Reading antibody substitutions against a fungal histone H1

The binder covers a largely helical face of histone H1 from Agaricomycetidae, a protein that binds linker DNA in chromatin. Acidic side chains and lysines share this surface with small nonpolar patches and a neighbouring loop. The binder is an antibody Fv, and residues are numbered sequentially along each chain.

Target: MTAPKKNSATTSKAKTTSGKSHAASHPSWIDMIKECIASHPDDARTGVSRPAIKKFVESKYKIDVNASTNSQLNRAITSGSEKKIFVLPKGPSGKVKLAPKVSHDAAKEVSR

Starting design: VH: QVQLQESGPGLVAPSQSLSITCTVSGFSLTDYTVNWVRQPPGKGLEWLGMIWSGGTTFYNSALKSRLSISKDNSKSQVFLKMNSLHTDDTARYYCARGWYPGMDYWGQGTTLTVSS VL: DIVLTQSPASLSASVGETVTITCRASGNIDQFLAWYQQKQGKSPQLLVYYASKLADGVPSRFSGSGSGTQYSLKINSLQPEDFGSYYCQHYFPYPYTFGGGTKLEIK

Co-folded model of the target and the binder:
């Protein structure tokens, strides 16, 4: 049985290759969520909703809201929570806050 | 206290490359953006580009092909590189911290003169 | 790219007067606009962000307003330390751009 060896090198680095390491159409989803929270100071204390984040990225970054971008948003919230960048005080489906930080700038904002 | 300080070569010949270092203290580069802005003598401010806390960069459209911004979070340093210098690139170069409410802390700037 | 047109380019006023500087954007910037003050020989300093929010430590005699493409900075009851140059800057679509500046001089 002369089964041919079809070890033709399969494409390795697929299409995820990006030649433009210094340019992108928008920041990471985690950074965009951070920006949204910081841009809504009344909501920053209680958190921003996923609909508010979607509206923000659509307005500022012209990102279409669809199933793909909903998935990216949810992954970023989950990843950011695991990295202690975000907290979700009312659980995984609730509003998103920035996690507390120890920073010189934050201490200054507390009133002097 | 929040501080940014630029360090650069001062005088450079045309066609050569510029490298300026912004050293920051009082905040983490993983929490804030850093912008680069220049000001030619007697003229206004020109935004050059920025680097986000996560490392994504954006550039001035007219200068994009000549600019590169990078950082080293562990050294608290942000780097601006510009190639193919012209005499028109003579300016004071600033780095500034940002997080969406604008650029709230600025370095003192460093002067670059491009002259033969 | 968004072009910001500041008006006037220069302005003379006396201490105690009220002045207004305008910034017109070539497209909608959705209130993502900041104002900076630059005193002679110094670095710029943030005055206003989000069109109307005062940065920390900025006196309440400064106020920003506007939406869409039309924005303004108002300085009530000018003080000697208010003379210098003022720049608007947007941070909505990339690239970010500055206005051309307004030089505020003592009369």
């Amino acid at each position: 049985m002369t089964a041919p060896k079809k070890n033709s090198a399969t494409t390795s680095k697929a299409k995820t290759t990006s030649g433009k390491s210094h340019a992108a159409s928008h920041p990471s989803w985690i950074d965009m969520i951070k920006e949204c929270i910081a841009s809504h100071p009344d909501d920053a204390r209680t958190g921003v909703s996923r609909p508010a984040i979607k509206k923000f990225v659509e307005s500022k970054y012209k990102i279409d809201v669809n199933a793909s971008t909903n998935s990216q948003l949810n992954r970023a919230i989950t990843s950011g929570s695991e990295k202690k960048i975000f907290v979700l005080p009312k659980g995984p489906s609730g509003k998103v806050k920035l996690a507390p930080k120890v920073s010189h700038d934050a201490a200054k904002e507390v009133s002097r | 206290q929040v501080q940014l300080q630029e360090s650069g070569p001062g005088l450079v010949a045309p066609s050569q490359s510029l490298s300026i270092t912004c050293t920051v203290s009082g905040f983490s580069l993983t929490d804030y953006t850093v912008n680069w802005v220049r000001q030619p003598p007697g003229k206004g401010l020109e935004w050059l580009g920025m680097i986000w806390s996560g490392g994504t960069t954006f550039y001035n459209s007219a200068l994009k092909s000549r600019l590169s911004i990078s950082k080293d979070n562990s050294k608290s340093q942000v780097f601006l590189k510009m190639n193919s210098l012209h005499t028109d690139d003579t300016a004071r170069y600033y780095c500034a911290r940002g997080w969406y409410p604008g650029m709230d802390y600025w370095g003192q700037g460093t002067t670059l003169t491009v002259s033969s | 790219d968004i072009v910001l047109t500041q008006s006037p380019a220069s302005l003379s006023a006396s201490v105690g007067e009220t002045v207004t500087i305008t910034c017109r954007a070539s497209g909608n910037i959705d209130q993502f606009l900041a104002w900076y003050q630059q005193k002679q020989g110094k670095s710029p300093q943030l005055l206003v962000y989000y069109a109307s929010k005062l940065a920390d430590g900025v006196p309440s005699r400064f106020s920003g307003s506007g939406s869409g493409t039309q924005y303004s900075l108002k300085i009530n009851s000018l003080q000697p330390e208010d003379f210098g140059s003022y720049y608007c800057q947007h941070y909505f679509p990339y690239p970010y751009t500055f206005g051309g500046g307004t030089k505020l001089e003592i009369k």

All structures and outcomes here are computed, and none has been checked by experiment. Each round is compared with the reference, the best design so far. Binder residues carry a VH or VL label; unlabelled residues belong to the target.

Round 1 makes VH W52L/G54S. VH Trp52 lies against Pro27, Asp31 and Glu35, and the backbone of VH Gly54 hydrogen-bonds to Asp31. The variant is a far poorer predicted binder, with no reliable pose. Leucine may be too small to replace the broad indole ring, though the serine could also contribute.

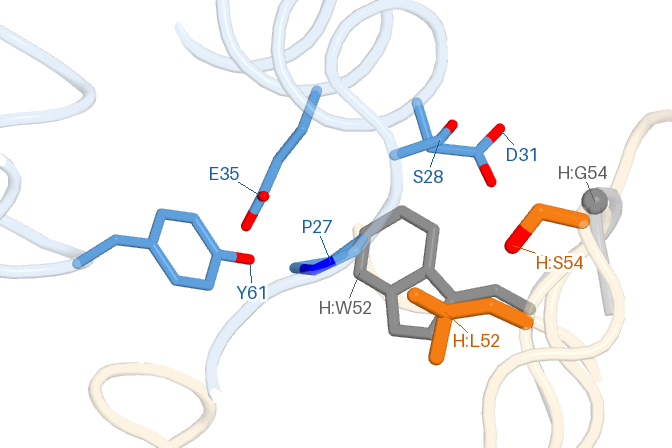
VH W52L/G54S overlaid on the reference pose near Pro27, Asp31 and Glu35, with old side chains gray, new ones orange and target residues blue. Only one of the repeated predictions is pictured each time, with dashes for its possible hydrogen bonds; only those that persist from model to model count as bonds in the text.

Round 2 tries VH Y100E/D104E. VH Tyr100 rests on the helix at Lys34, Glu35 and Ala38, while VH Asp104 has no stable target contact. The pair is predicted to impair binding severely, and the complex cannot be placed with confidence. Trading a ring for a negative charge near Glu35 is a plausible cause.

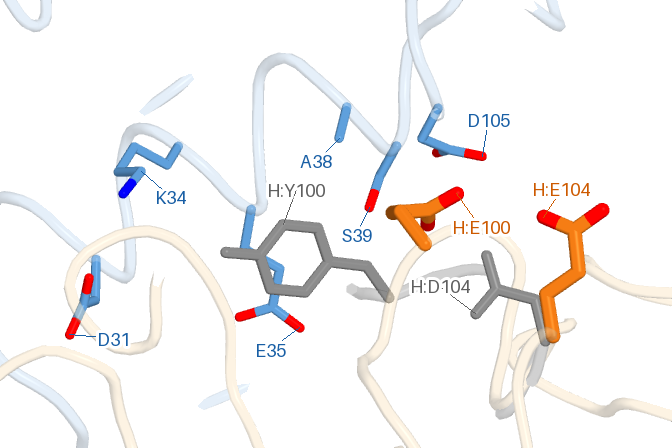
VH Y100E/D104E overlaid on the reference pose beside Lys34, Glu35 and Ala38.

Round 3 is VL Y91K, at a tyrosine whose backbone hydrogen-bonds to Lys60. The predicted loss is large, and no dependable pose emerges. Any residue offers that backbone oxygen, so the ring probably matters in its own right; a positive charge near Lys60 may add to the cost.

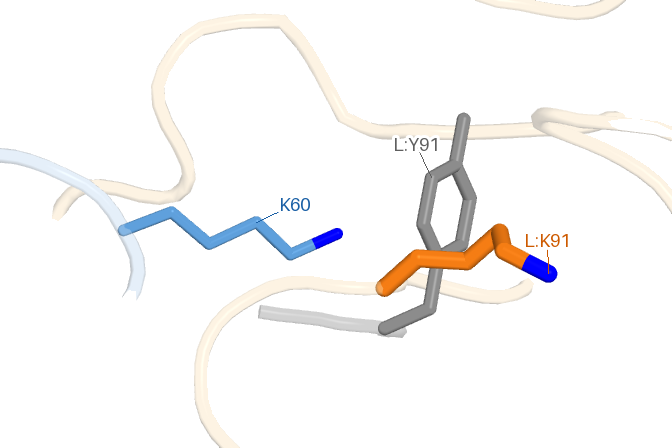
VL Y91K with Lys60.

Round 4 combines VH G54L/R97H, changing the glycine bonded to Asp31 and an arginine that forms a salt bridge with Asp105. The modelled interaction gets weaker. VH Leu54 keeps the backbone bond and reaches Ser28 and Ile30, but VH His97 loses the bridge, and the shifted pose separates VH Tyr100 from Ala38. The new contacts apparently do not repay these losses.

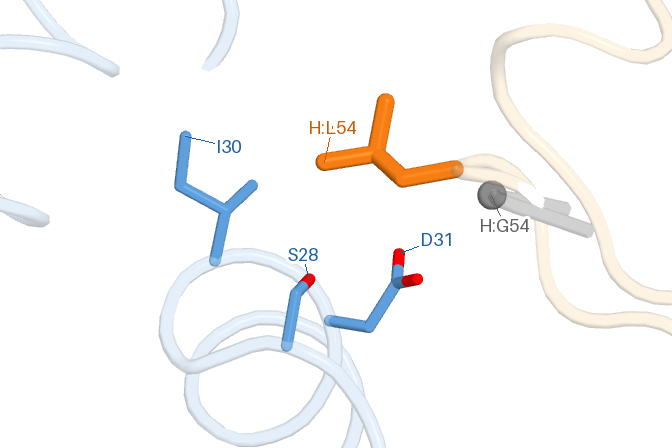
VH G54L with Ser28, Ile30 and Asp31.

Round 5 introduces VH W99Y with VL K53R. VH Trp99 sits against Ala38 and Leu98, and VL Lys53 only grazes Pro41. The result is a better predicted binder and becomes the reference. VH Tyr99 merely brushes Leu98, but VL Arg53 lies against Pro41 and forms a salt bridge with Asp42. The pose shifts, and VL Tyr94 gains a hydrogen bond to Tyr61. Arginine's flat, charged tip seems suited to this proline and aspartate, although neither substitution is tested alone.

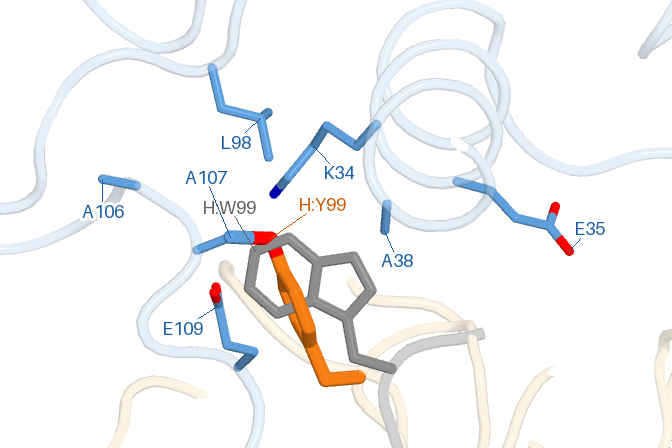
VH W99Y with Ala38, Leu98 and nearby target residues.

Round 6 makes VL Y96D, where the tyrosine has only slight contact with Lys60. This is expected to hurt badly, and it leaves no trustworthy pose. So light a contact does not explain the result; the ring may support the junction of VH and VL.

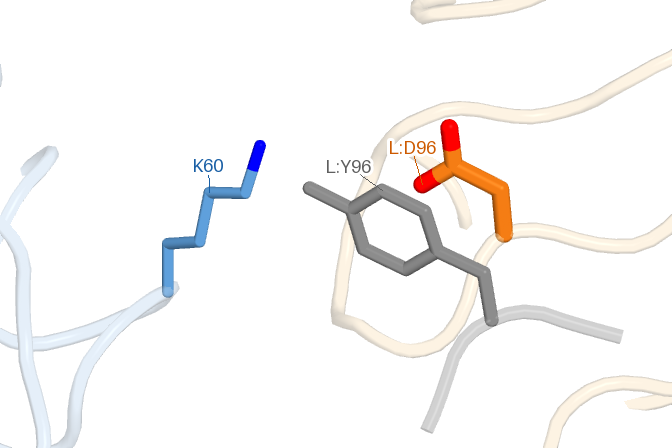
VL Y96D with Lys60.

Round 7 tests VL D30E, lengthening an aspartate that hydrogen-bonds to Ser59. Predicted binding is essentially unchanged, so the reference stays. VL Glu30 only skims Ser59, while a shift brings VH Tyr99 against Ala38. Either the hydrogen bond is worth little or the new contact offsets it.

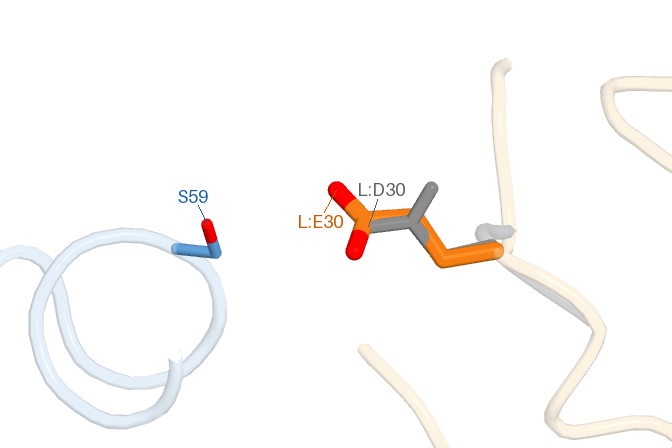
VL D30E near Ser59, with the reference binder overlaid on the new pose.

Round 8 is VL F92W, at a phenylalanine resting on Ser59 and Lys60. It is predicted to improve binding and is carried forward. As the pose adjusts, VL Trp92 keeps those contacts and extends to Phe56. The larger ring probably covers more of this helix's nonpolar surface.

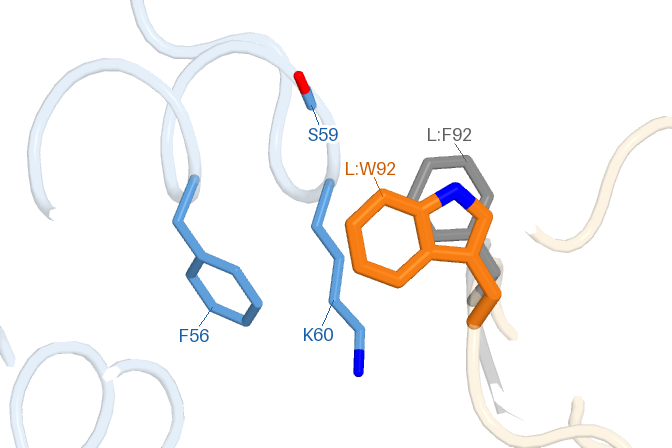
VL F92W with Phe56, Ser59 and Lys60.

Round 9 tries VL Y91M, again at the tyrosine whose backbone bonds to Lys60. The modelled interaction gets much weaker. That bond survives, and VL Trp92 gains one to the Lys60 backbone. However, VL Phe32 leaves Ser39, VL Tyr50 leaves Pro41 and VL Trp92 leaves Phe56. This suggests that the VL Tyr91 ring positions its neighbours in a way flexible methionine cannot.

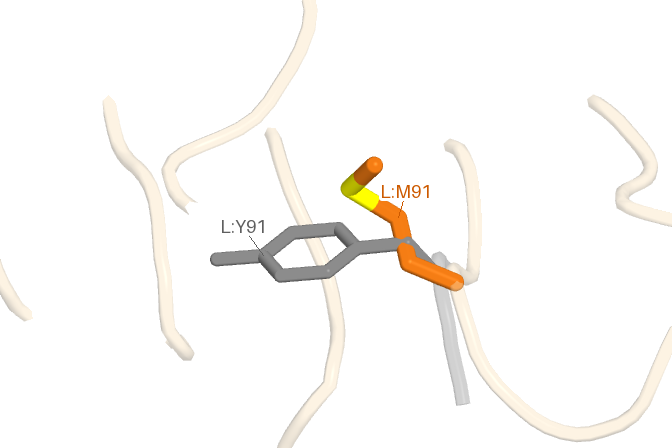
VL Y91M, with no target residue near enough to be drawn.

Round 10 pairs VH T30V/G54A. VH Thr30 grazes Lys34, and VH Gly54 holds Asp31 through its backbone. The outcome is a predicted loss. Both contacts persist, but the pose moves and VL Tyr94 loses its contact with Lys60 and its hydrogen bond to Tyr61. A side chain at VH position 54 may disturb the loop, though the valine cannot be excluded.

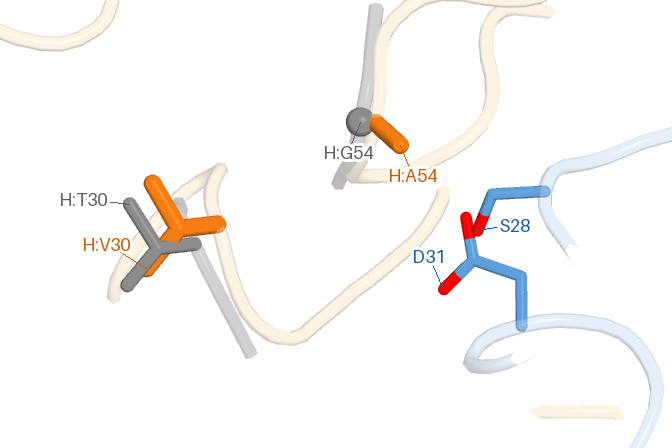
VH T30V/G54A with Ser28 and Asp31.

Round 11 makes VH T56S with VL W92Y. VH Thr56 leans on Pro27, and VL Trp92 spans Phe56, Ser59 and Lys60. The variant is a poorer predicted binder. VH Ser56 only brushes its loop. VL Tyr92 stays against Lys60 and hydrogen-bonds to Lys62 and the Ser59 backbone, but misses Phe56. In the shifted pose, contacts form at Lys34 and Lys60, while VL Phe32, VL Tyr50 and VL Tyr94 all lose packing. Exposed hydrogen bonds compete with water and may be poor substitutes for nonpolar contact.

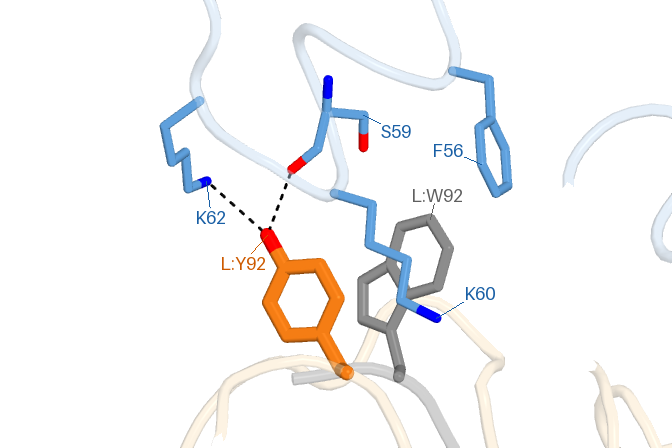
VL W92Y with Phe56, Ser59, Lys60 and Lys62.

Round 12 combines VH S53R with VL Y94F. VH Ser53 hydrogen-bonds to Asp31, and VL Tyr94 lies against Lys60 and Tyr61, hydrogen-bonding to the latter. The pair is expected to hurt greatly, with no credible pose. Arginine may be too bulky despite its complementary charge, and phenylalanine lacks the hydroxyl; either could be responsible.

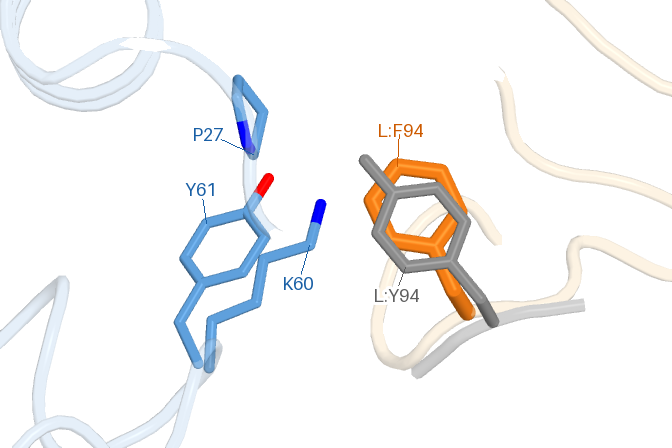
VL Y94F overlaid on the reference pose near Pro27, Lys60 and Tyr61.

Round 13 tests VL Y91E at the tyrosine that holds Lys60 by its backbone. The predicted loss is large. The backbone bond remains, but VL Tyr94 no longer rests on Lys60, and VL Tyr96 loses the hydrogen bond it makes to that lysine in the current reference. Positive, neutral and negative replacements all fare badly, which points to the ring's shape rather than charge.

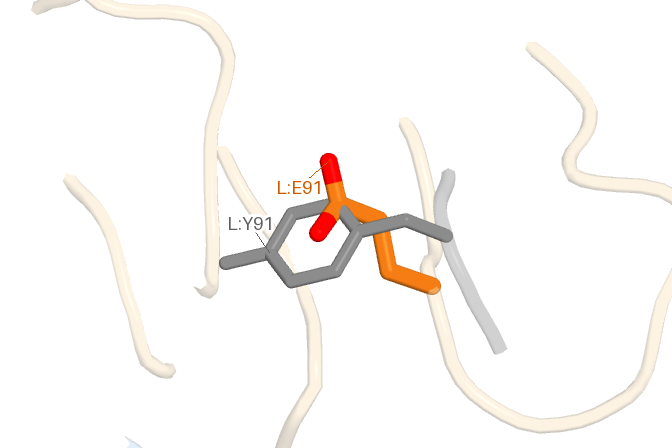
VL Y91E, with no target residue within drawing range.

Round 14 introduces VH F58Q with VL F32S. VH Phe58 covers Ser25, His26 and Pro27, and VL Phe32 meets Ser39 and Phe56. The modelled interaction becomes far weaker. Neither new residue keeps a stable contact. The pose shifts, bringing VH Tyr100 onto Lys34 but breaking the bond from VL Tyr96 to Lys60. Smaller polar side chains probably cannot replace the rings' flat surfaces.

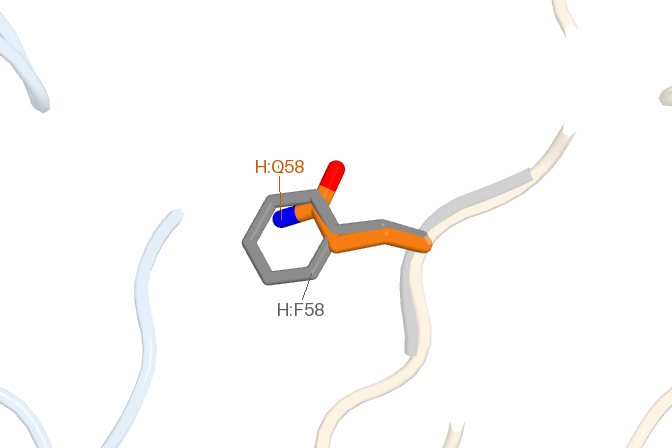
VH F58Q, with the reference binder overlaid on the new pose and no target residue close enough to show.

Round 15 tries VH G54N with VL Y94N, changing the glycine at Asp31 and the tyrosine at Lys60 and Tyr61. This is predicted to impair binding sharply, and the pose becomes unreliable. Asparagine lacks tyrosine's reach and surface. Every variant replacing VH Gly54 fares worse, though each also carries another substitution.

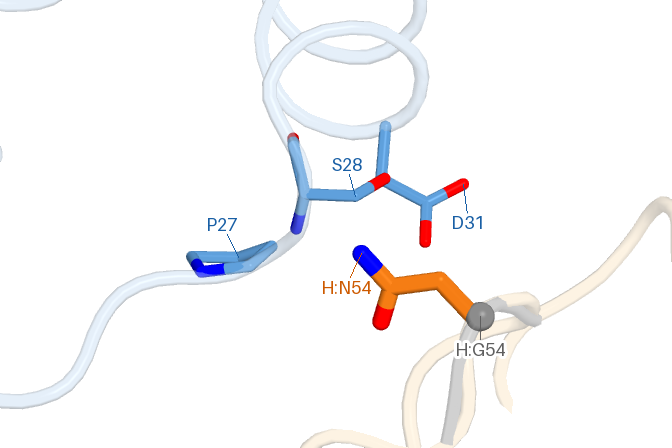
VH G54N overlaid on the reference pose near Pro27, Ser28 and Asp31.

Round 16 makes VH G102I with VL Y50F. VH Gly102 has no stable target contact, and VL Tyr50 rests on Pro41. The pair gives a predicted gain and becomes the reference. VH Ile102 also stays off the target, VL Phe50 keeps Pro41, and a shift brings VH Tyr100 against Lys34. The contacts explain little here; isoleucine might steady CDR-H3, or phenylalanine might better suit the proline.

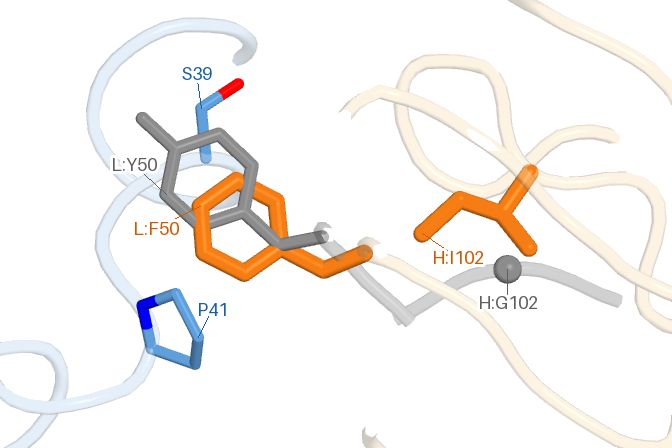
VH G102I and VL Y50F with Ser39 and Pro41.

That design is the best overall. It carries VH W99Y/G102I and VL Y50F/K53R/F92W, has a confidently modelled interface, and is a far better predicted binder than the start.

Final design: VH: QVQLQESGPGLVAPSQSLSITCTVSGFSLTDYTVNWVRQPPGKGLEWLGMIWSGGTTFYNSALKSRLSISKDNSKSQVFLKMNSLHTDDTARYYCARGYYPIMDYWGQGTTLTVSS VL: DIVLTQSPASLSASVGETVTITCRASGNIDQFLAWYQQKQGKSPQLLVYFASRLADGVPSRFSGSGSGTQYSLKINSLQPEDFGSYYCQHYWPYPYTFGGGTKLEIK

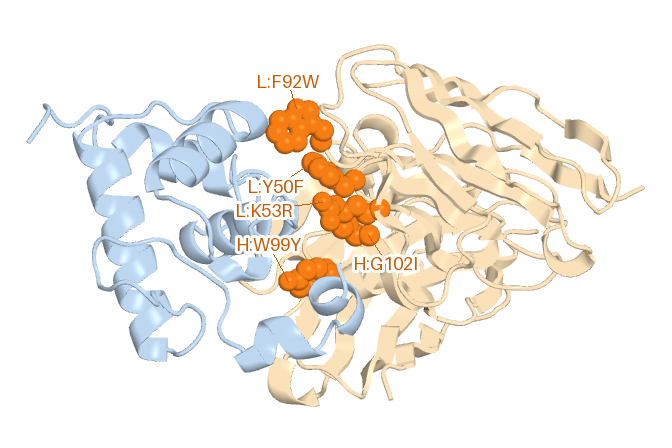
The final complex, with the target pale blue, the binder pale orange and side chains that differ from the start as orange spheres.

For this target, the predictions favor broad aromatic cover. VH Trp52 and VH Phe58 lie over the region around Pro27, while VH Tyr99 and VH Tyr100 cover the helix around Ala38. VL Phe32 and VL Trp92 reach Phe56, with tryptophan preferred to phenylalanine at VL position 92. Tyrosines at VL positions 91, 94 and 96 surround Lys60, and the evidence for keeping them is most direct at 91 and 96.

The favored polar contacts are specific: small VH Ser53 and VH Gly54 at Asp31, and VL Arg53 at Asp42, with VL Phe50 on the adjacent Pro41. VH Ile102 accompanies these without touching the target, and VL position 30 tolerates either acidic residue. The predictions argue against enlarging the residues beside Asp31, trading packing for exposed hydrogen bonds, or replacing an interface ring with a charged or flexible side chain, even where that ring seems to contact little.